Fitting a nanobody to excinuclease ABC subunit C

An exposed strand poses a double chemical problem: its nonpolar side chains invite burial, but its backbone needs hydrogen-bond partners once water is excluded. The site on excinuclease ABC subunit C from Flavobacteriales combined such a strand with neighbouring helices and loops rich in charge. All structures and binding outcomes here came from prediction, and none was measured.

Target, possibly one domain of the protein: MCYCYILYSKSLNKYYIGHSCENLQERLRRHLSAHNGFTSKVKDWIIVYTEKFCSKAQAYKREREIKAWKSKLKIQKLISEKNRIEHPDL

Starting nanobody: QVQLQESGGGLVQAGGSLRLSCAASGRTSGIVNMGWFRQAPGTEREFVAAIFYIIGIEYYADSVKGRFTISIDKAKNTVYLQMNSLKPEDTAVYYCAAIGPYFGNGSDYYWGQGTQVTVSS

Co-folded model of the target and the binder:
């Protein structure tokens, strides 16, 4: 099972997009403990989005698609729409 | 909106344990993430642990993995942080945070007031 995921940092007001076919909890732990790379700049990253895929190729394609938007507004809309569908206000 | 109230902080000797609680009230049915951050004087706020509801996972910062356990009582809208084997470097104000379903519209990320945890050597 593979995921495309998005992390958010409140202090940077920035998003990080990645994919993983390994245990997502361990992938997140590595991001939060990394000394190199984009997510190592601050310690307040938190997951805000996941999308499940059958293969690594599909998850990676989705990651590249979202990165290509180069738009916080489109990322924000994706997250908000997904969260409303998964957790409707009833 | 969502209001968050932390409790359970205090003074404890190294090696000891504490259990923090965070009760969420208000419009809580759409919370998609709840967790804990901490901040020591002169440092930036750092992630400790969270539960991501959409896929039902718990995840931890490396510095606390194996010592801290996050859990939730969904009926009470309360998240807990069981902190074992405490070290002086765990001394900080611990903040509860929650993310609602409309995150991305600029205002669905909520913080509590914080609770002080002090670990003496």
């Amino acid at each position: 099972m593979c995921y495309c995921y998005i992390l958010y940092s409140k202090s940077l007001n920035k998003y990080y997009i990645g994919h993983s076919c390994e245990n997502l909890q361990e992938r997140l732990r590595r991001h939060l403990s990394a000394h190199n790379g984009f997510t190592s700049k601050v310690k307040d990253w938190i997951i805000v989005y996941t999308e499940k895929f059958c293969s690594k190729a599909q998850a990676y394609k989705r990651e590249r698609e979202i990165k290509a938007w180069k738009s916080k507004l489109k990322i924000q809309k994706l997250i908000s729409e997904k969260n409303r569908i998964e957790h409707p206000d009833l | 909106q969502v209001q968050l109230q932390e409790s359970g902080g205090g003074l404890v000797q190294a090696g000891g344990s504490l259990r923090l609680s965070c009760a969420a009230s208000g419009r809580t049915s759409g919370i998609v993430n709840m967790g804990w951050f901490r901040q020591a004087p002169g440092t930036e706020r750092e992630f400790v642990a969270a539960i991501f509801y959409i896929i039902g996972i718990e995840y931890y910062a490396d510095s606390v993995k194996g010592r801290f356990t996050i859990s939730i009582d969904k009926a009470k809208n309360t998240v807990y942080l069981q902190m074992n084997s405490l070290k002086p470097e765990d001394t900080a104000v611990y903040y509860c945070a929650a993310i609602g379903p409309y995150f991305g519209n600029g205002s669905d990320y909520y913080w509590g007031q914080g609770t002080q945890v002090t670990v003496s050597s």

In the starting model, binder F52 lay along target I47 to T50, while binder N33 and Y59 hydrogen-bonded to the backbone of target I47. CDR3, the third binding loop, reached target Y8, K10 and Y15. Each mutant was made from and compared with the incumbent, the best design so far.

1. The first mutant combined G30M, V32K, Y102H and F103Y. Binder G30 had grazed target H87, V32 had rested on target N83 and H87, Y102 on target R84, and F103 on target Y8, Y15 and V48. The mutant was predicted to be far looser than the incumbent and was discarded. No reliable pose emerged, so a penalty for added polarity at packed positions was only a guess.

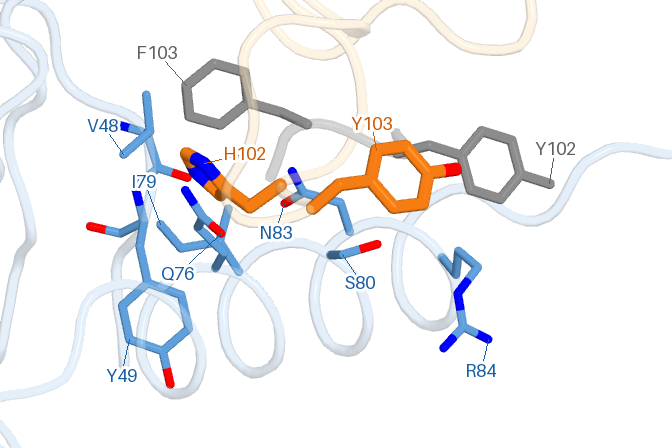
F103Y and Y102H are overlaid on the earlier pose near target V48, I79 and R84, with old side chains gray, new ones orange and target residues blue. Each close-up shows one of several predicted models, with close polar atoms joined by dashes; some don't hold up in repeat predictions, and the text doesn't count them.

2. Next came G30E, F52Q, Y102H and N105R. Binder F52 had covered target I47 to T50, G30 and Y102 had met target H87 and R84 respectively, and N105 had lacked a steady partner. Under this mutant, predicted interaction was strongly disfavoured, and the incumbent stayed. The complex was uncertain, but glutamine plausibly covered the strand less well than a ring.

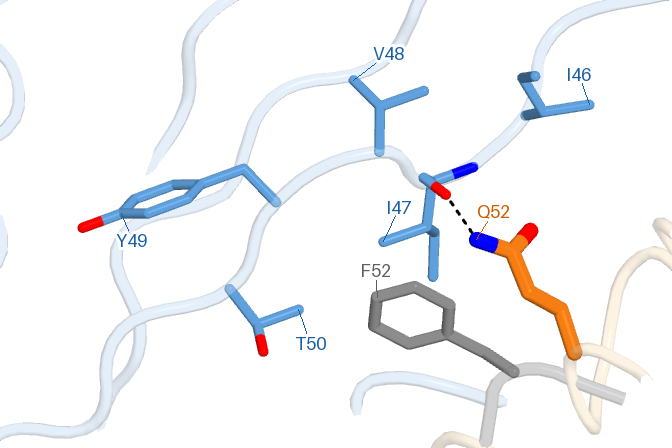
F52Q is shown beside target I46 to T50.

3. G100S, P101G, F103M and N105L all fell in CDR3. Binder G100 and P101 had brushed the area around target N83, while F103 had met target Y8, Y15 and V48. Compared with the incumbent, the set produced much looser predicted binding and was dropped. There was no dependable pose; shifting a glycine may have altered the loop's preferred shape.

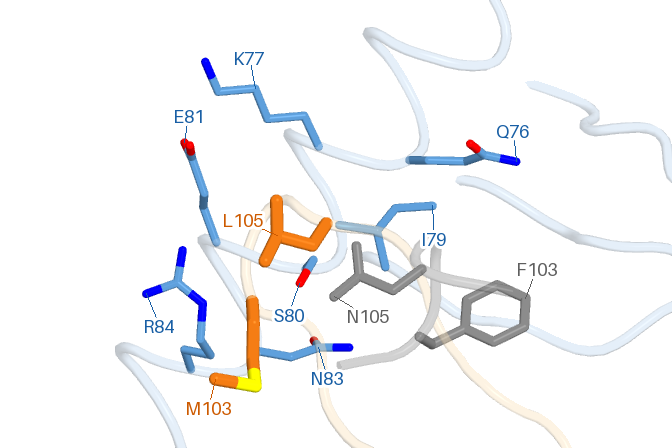
F103M and N105L are overlaid on the earlier pose near target Q76, I79 and S80.

4. This mutant carried I55F, Y102E, G104T and N105T. Binder I55 in CDR2 had skimmed target Y3, L24 and T50, Y102 had leaned on target R84, and G104 had grazed target Q76. Modelled binding was far looser, so nothing was kept. No credible placement was found, and the contacts did not single out a cause.

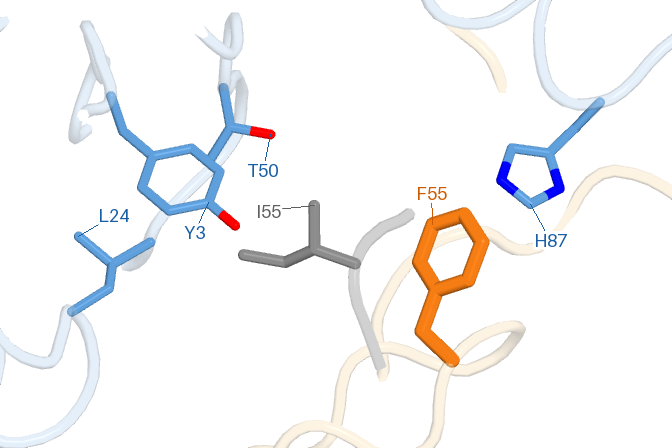
I55F is overlaid on the earlier pose near target Y3, L24 and T50.

5. R27Y, Y53T, E58D and G104F spanned all three loops. Binder R27 had had no lasting contact, Y53 and G104 had brushed target H87 and Q76 respectively, and the E58 backbone had hydrogen-bonded to target Q25. Interaction was computed to be heavily disfavoured, and the incumbent stood. Without a trustworthy pose, crowding from a ring in place of glycine remained speculation.

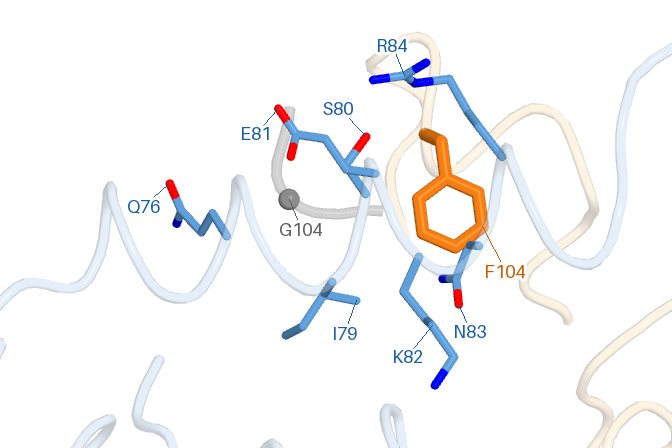
G104F is overlaid on the earlier pose near target Q76, I79 and S80.

6. V32I, I54F, E58A and Y109F came together. Binder V32 had touched target N83 and H87, I54 target H87, E58 target Q25, and Y109 target Y8 and K10. These substitutions produced looser predicted binding than the incumbent and were not retained. Binder I32 kept only target N83, F54 met target N83 and H87, and A58 preserved the backbone hydrogen bond, which involved no side-chain atoms of its own. Binder F109 lost both partners and merely grazed target I46, a plausible but unisolated cause.

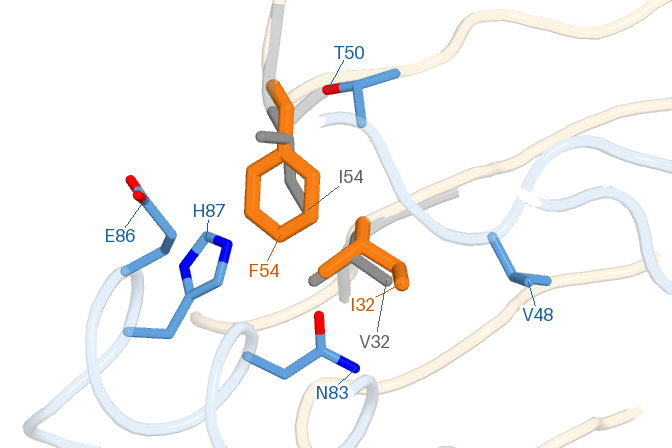
I54F and V32I are shown near target V48, N83 and H87.

7. The next set was I54V, I57E, Y102N and G104V. Binder I54 had rested on target H87, I57 on target L24 and Q25, and Y102 on target R84, with G104 close to target Q76. The mutant was predicted to be much looser and was set aside. Its pose was doubtful, though a carboxylate beside target L24 could have been costly to strip of water.

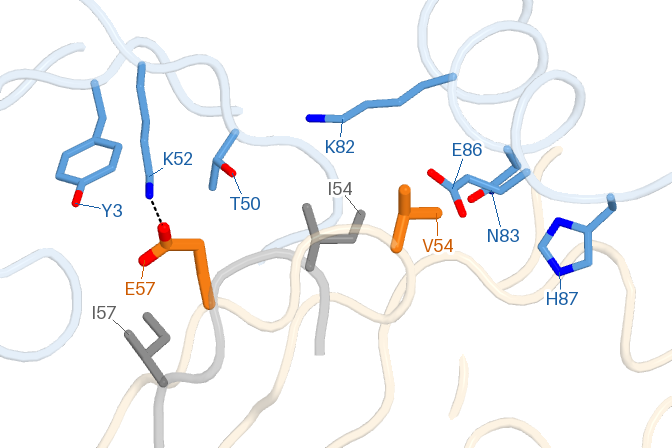
I54V and I57E are shown with target Y3, T50, K82 and H87.

8. A50L and F52I in CDR2 accompanied Y102D and F103Y. Binder A50 had skimmed target I46, F52 had lined the strand, Y102 had met target R84, and F103 target Y8, Y15 and V48. Predicted interaction was strongly disfavoured, leaving the incumbent in place. No new contacts could be trusted; branched isoleucine perhaps fitted the strand worse than a flat ring.

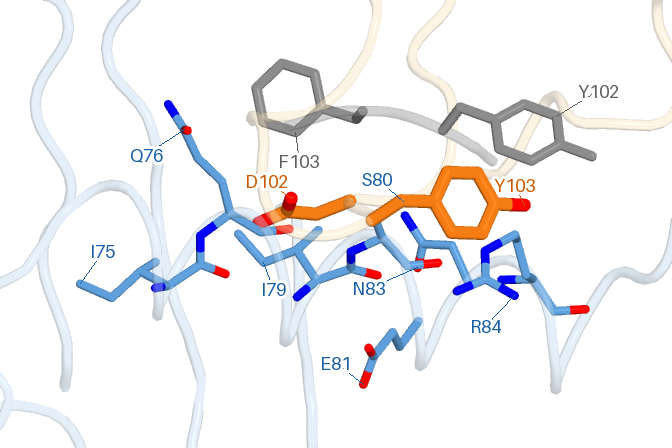
F103Y and Y102D are overlaid on the earlier pose near target I79, S80 and R84.

9. F52D, Y102T, G104D and Y109Q followed. Binder F52 had covered target I47 to T50 and Y109 target Y8 and K10, while Y102 and G104 had faced target R84 and Q76. Against the incumbent, this produced far looser computed binding, and it was dropped. The pose was unresolved, but a charge over nonpolar strand residues was a likely liability.

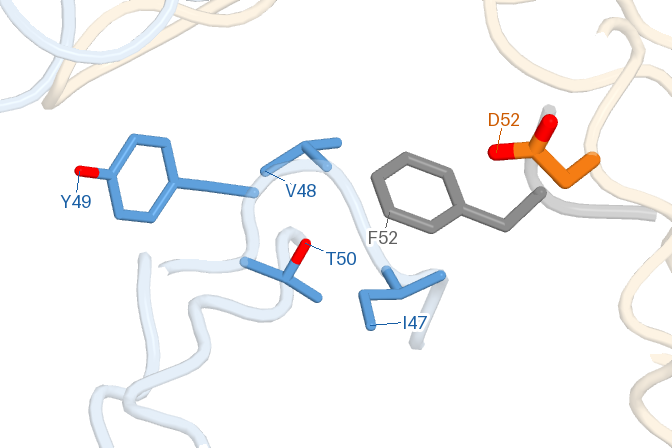
F52D is overlaid on the earlier pose beside target I47 to T50.

10. This mutant joined N33S, F52Y, I55L and N105G. Binder N33 had touched target I46 and hydrogen-bonded to target I47, F52 had lined the strand, I55 had made only glancing contacts, and N105 no steady ones. Predicted binding was far looser, and the incumbent stayed. No convincing complex formed, and the old contacts did not explain so large a loss from mostly conservative substitutions.

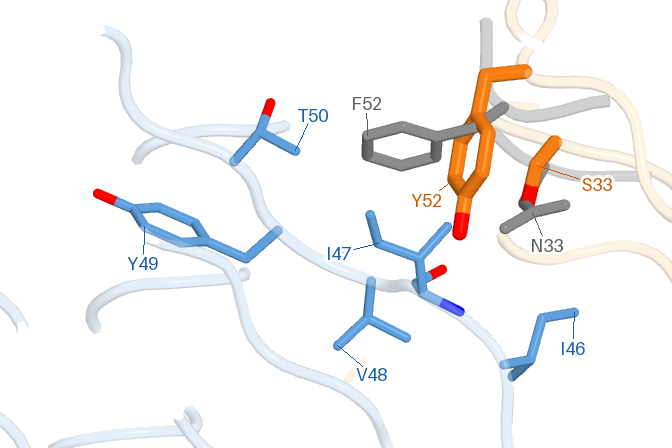
F52Y and N33S are overlaid on the earlier pose beside target I46 to T50.

11. S29P, F52L, E58D and I99P were tried next. Binder S29 had brushed target D89, F52 had covered the strand, E58 had bonded to target Q25, and I99 had sat on target I46. Interaction was modelled as sharply disfavoured, and the set was discarded. With no settled pose, both the missing ring and the backbone restrictions of proline were possible causes.

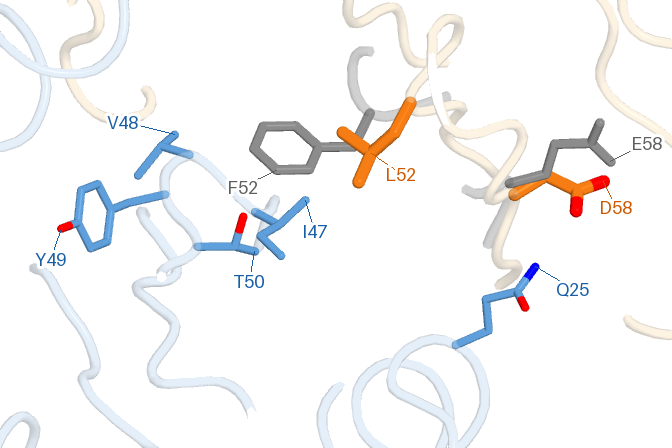
F52L and E58D are overlaid on the earlier pose near target Q25 and I47 to T50.

12. I54F, E58R, F103Q and Y109F formed the next mutant. Binder I54 and E58 had met target H87 and Q25 respectively, while F103 and Y109 had shared the patch around target Y8. The substitutions produced much looser predicted binding than the incumbent, which remained. Placement was uncertain; poorer coverage of that aromatic patch was one reasonable inference.

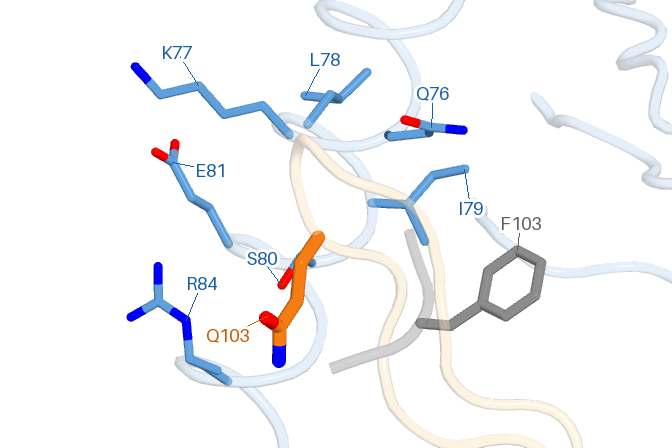
F103Q is overlaid on the earlier pose near target Q76, I79 and S80.

13. V32I and N33S in CDR1 came with I54E and P101R. Binder V32 had touched target N83 and H87, N33 target I46 and I47, and I54 target H87, while P101 had only skimmed target S80, N83 and R84. The mutant was predicted to be tighter and became the incumbent, carrying all four substitutions forward. Binder I32 reached target V48 as well as N83, and R101 settled against the residues that proline had skimmed. Binder E54 formed a salt bridge with target K82, despite the like charge of target E86 nearby. Elsewhere, binder A50 closed on target I46, F103 added target I79, and Y102 exchanged target R84 for S80. The extra packing and charge pair probably outweighed the hydrogen bond lost at binder S33, although no substitution was tested alone.

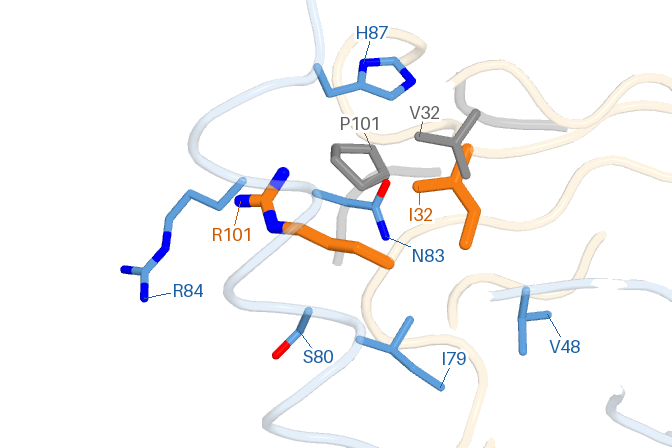
P101R and V32I are shown with target V48, S80, N83 and R84.

14. A50M, F52N, F103K and Y109Q were then introduced. Binder A50 and F52 had together covered target I46 to T50, F103 target Y8, Y15, V48 and I79, and Y109 target Y8 and K10. Predicted interaction was strongly disfavoured, and none was kept. No reliable pose remained; replacing rings with polar or charged groups presumably sacrificed nonpolar burial.

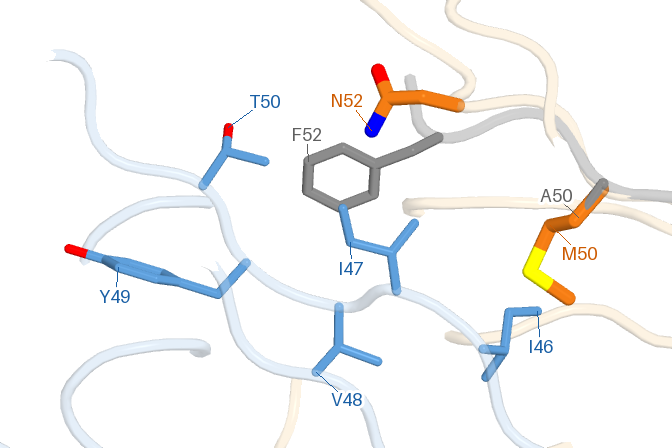
F52N and A50M are overlaid on the earlier pose beside target I46 to T50.

15. This mutant combined F52Y, I55L, F103M and Y109W. Binder F52 had lined the strand, I55 had grazed target L24 and T50, F103 had met target Y8, Y15, V48 and I79, and Y109 target Y8 and K10. Compared with the incumbent, the set produced tighter predicted binding, and all four were carried forward. Binder Y52 kept the ring contacts and added hydrogen bonds to target T50, including its backbone. Binder L55 nestled against target Y3 and T50, M103 met target Y8, Y15 and Q76, and the larger W109 added target I46. Binder S33 now bonded to the target I47 backbone, while binder E46 lost its salt bridge to target K43. A satisfied hydroxyl and broader packing probably helped, though the credit could not be divided. N33S, F52Y and I55L had all appeared in mutant 10, so that loss may have reflected N105G or the different surrounding sequence.

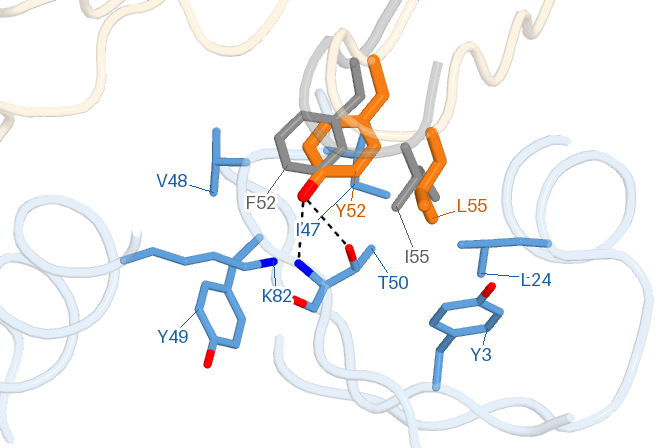
F52Y and I55L are shown with target Y3, L24 and I47 to T50.

16. Next were S33D, Y52F, Y59W and S107D. Each old residue had made a hydrogen bond: binder S33 and Y59 to the target I47 backbone, Y52 to target T50, and S107 to target K10. The mutant was computed to be far looser, and the incumbent stood. Its pose was unreliable, but removing these hydroxyls plausibly undid the polar pairing along the strand.

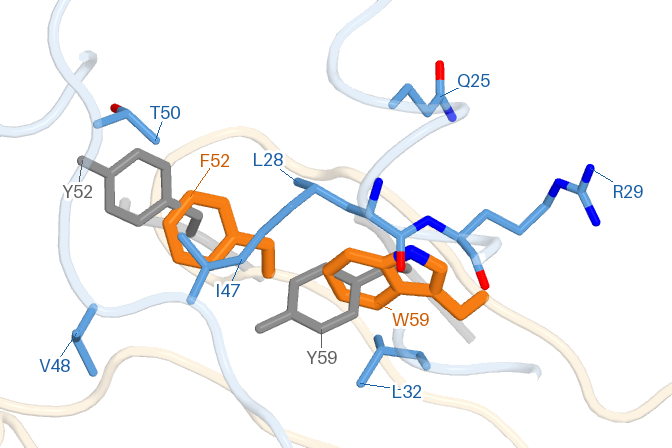
Y59W and Y52F are shown with target L28, L32, I47 and T50.

17. S29F, I57L, Y102F and W109F followed. Binder S29 had lacked a stable partner, I57 had touched target L24 and Q25, Y102 target S80, and W109 target Y8, K10 and I46. Under this mutant, modelled interaction was heavily disfavoured, so it was dropped. No clear pose explained the size of the loss, although binder F109 had also featured in mutants 6 and 12.

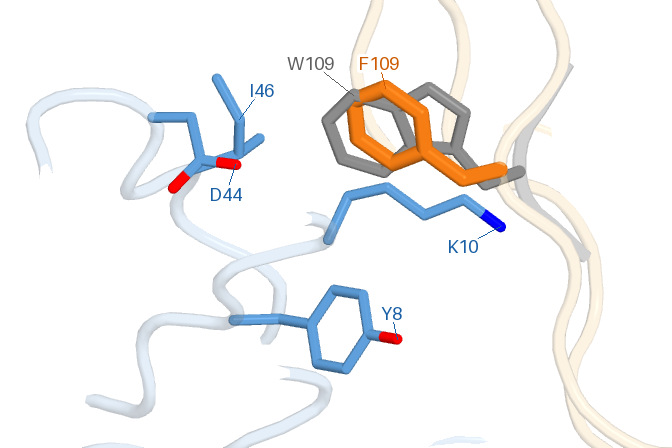
W109F is overlaid on the earlier pose near target Y8, K10 and I46.

18. This set comprised S29G, S33A, Y52L and R101A. Binder S29 had been free, while S33, Y52 and the R101 backbone had hydrogen-bonded to target I47, T50 and S80 respectively. The substitutions produced far looser predicted binding than the incumbent and were discarded. The complex was ill-defined; probably alanine and leucine could not replace the hydroxyls and ring facing the strand.

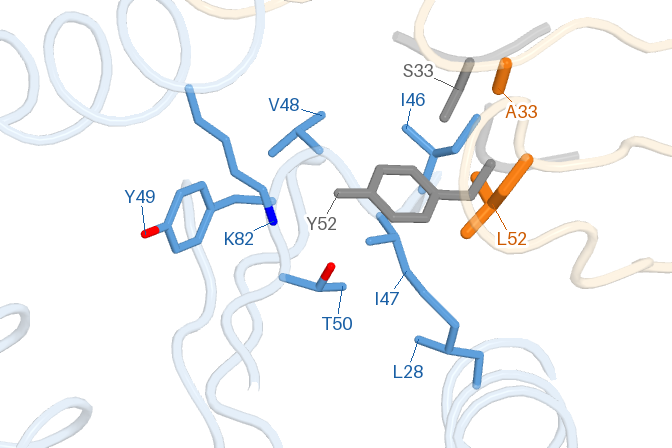
Y52L and S33A are shown beside target I46 to T50.

19. Y52V, I99V, R101K and W109R were made together. Binder Y52 had covered target I47 to T50, I99 target Y8 and V48, R101 target S80, and W109 target Y8, K10 and I46. The mutant was predicted to be much looser, and the incumbent remained. No dependable pose emerged, but losing two broad aromatic surfaces was a likely contributor.

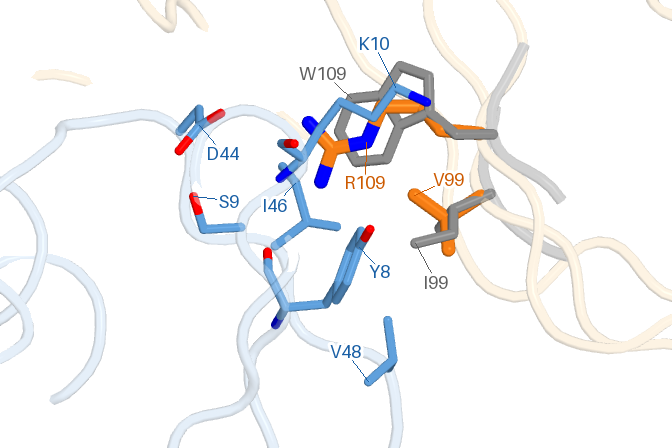
W109R and I99V are overlaid on the earlier pose near target Y8, K10, I46 and V48.

The best design overall was mutant 15, which carried V32I, N33S, F52Y, I54E, I55L, P101R, F103M and Y109W. Its interface was modelled with confidence, and its predicted binding was far better than that of the start.

Final nanobody: QVQLQESGGGLVQAGGSLRLSCAASGRTSGIISMGWFRQAPGTEREFVAAIYYELGIEYYADSVKGRFTISIDKAKNTVYLQMNSLKPEDTAVYYCAAIGRYMGNGSDWYWGQGTQVTVSS

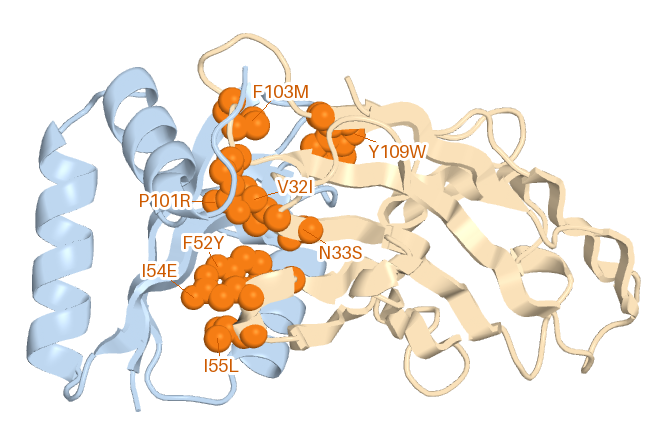
The whole final complex is shown with the target pale blue, the binder pale orange and side chains differing from the start as orange spheres.

The predictions favoured a binder that both covered the target's I46 to T50 strand and hydrogen-bonded to it. Tyrosines at binder positions 52 and 59 did both jobs, supported by a small hydrogen-bonding residue at 33 and by nonpolar I32, F37 and F47. Around target Y8, they favoured a broad ring bearing a polar group at binder position 109, with nonpolar side chains at 99 and 103. At the rim, the preferred binder had aliphatic residues at 55 and 57, glutamate at 54 and aspartate at 62 opposite target K82 and R29, and arginine at 101 against target S80.

The predictions disfavoured every mutant with a nonaromatic residue at binder position 52, with glutamine, lysine or tyrosine at 103, or with phenylalanine, glutamine or arginine at 109. The same held for every replacement of binder Y102, G104 or N105. Because substitutions always came in groups, these were choices to avoid provisionally, with the clearest chemical case against removing the ring from the strand.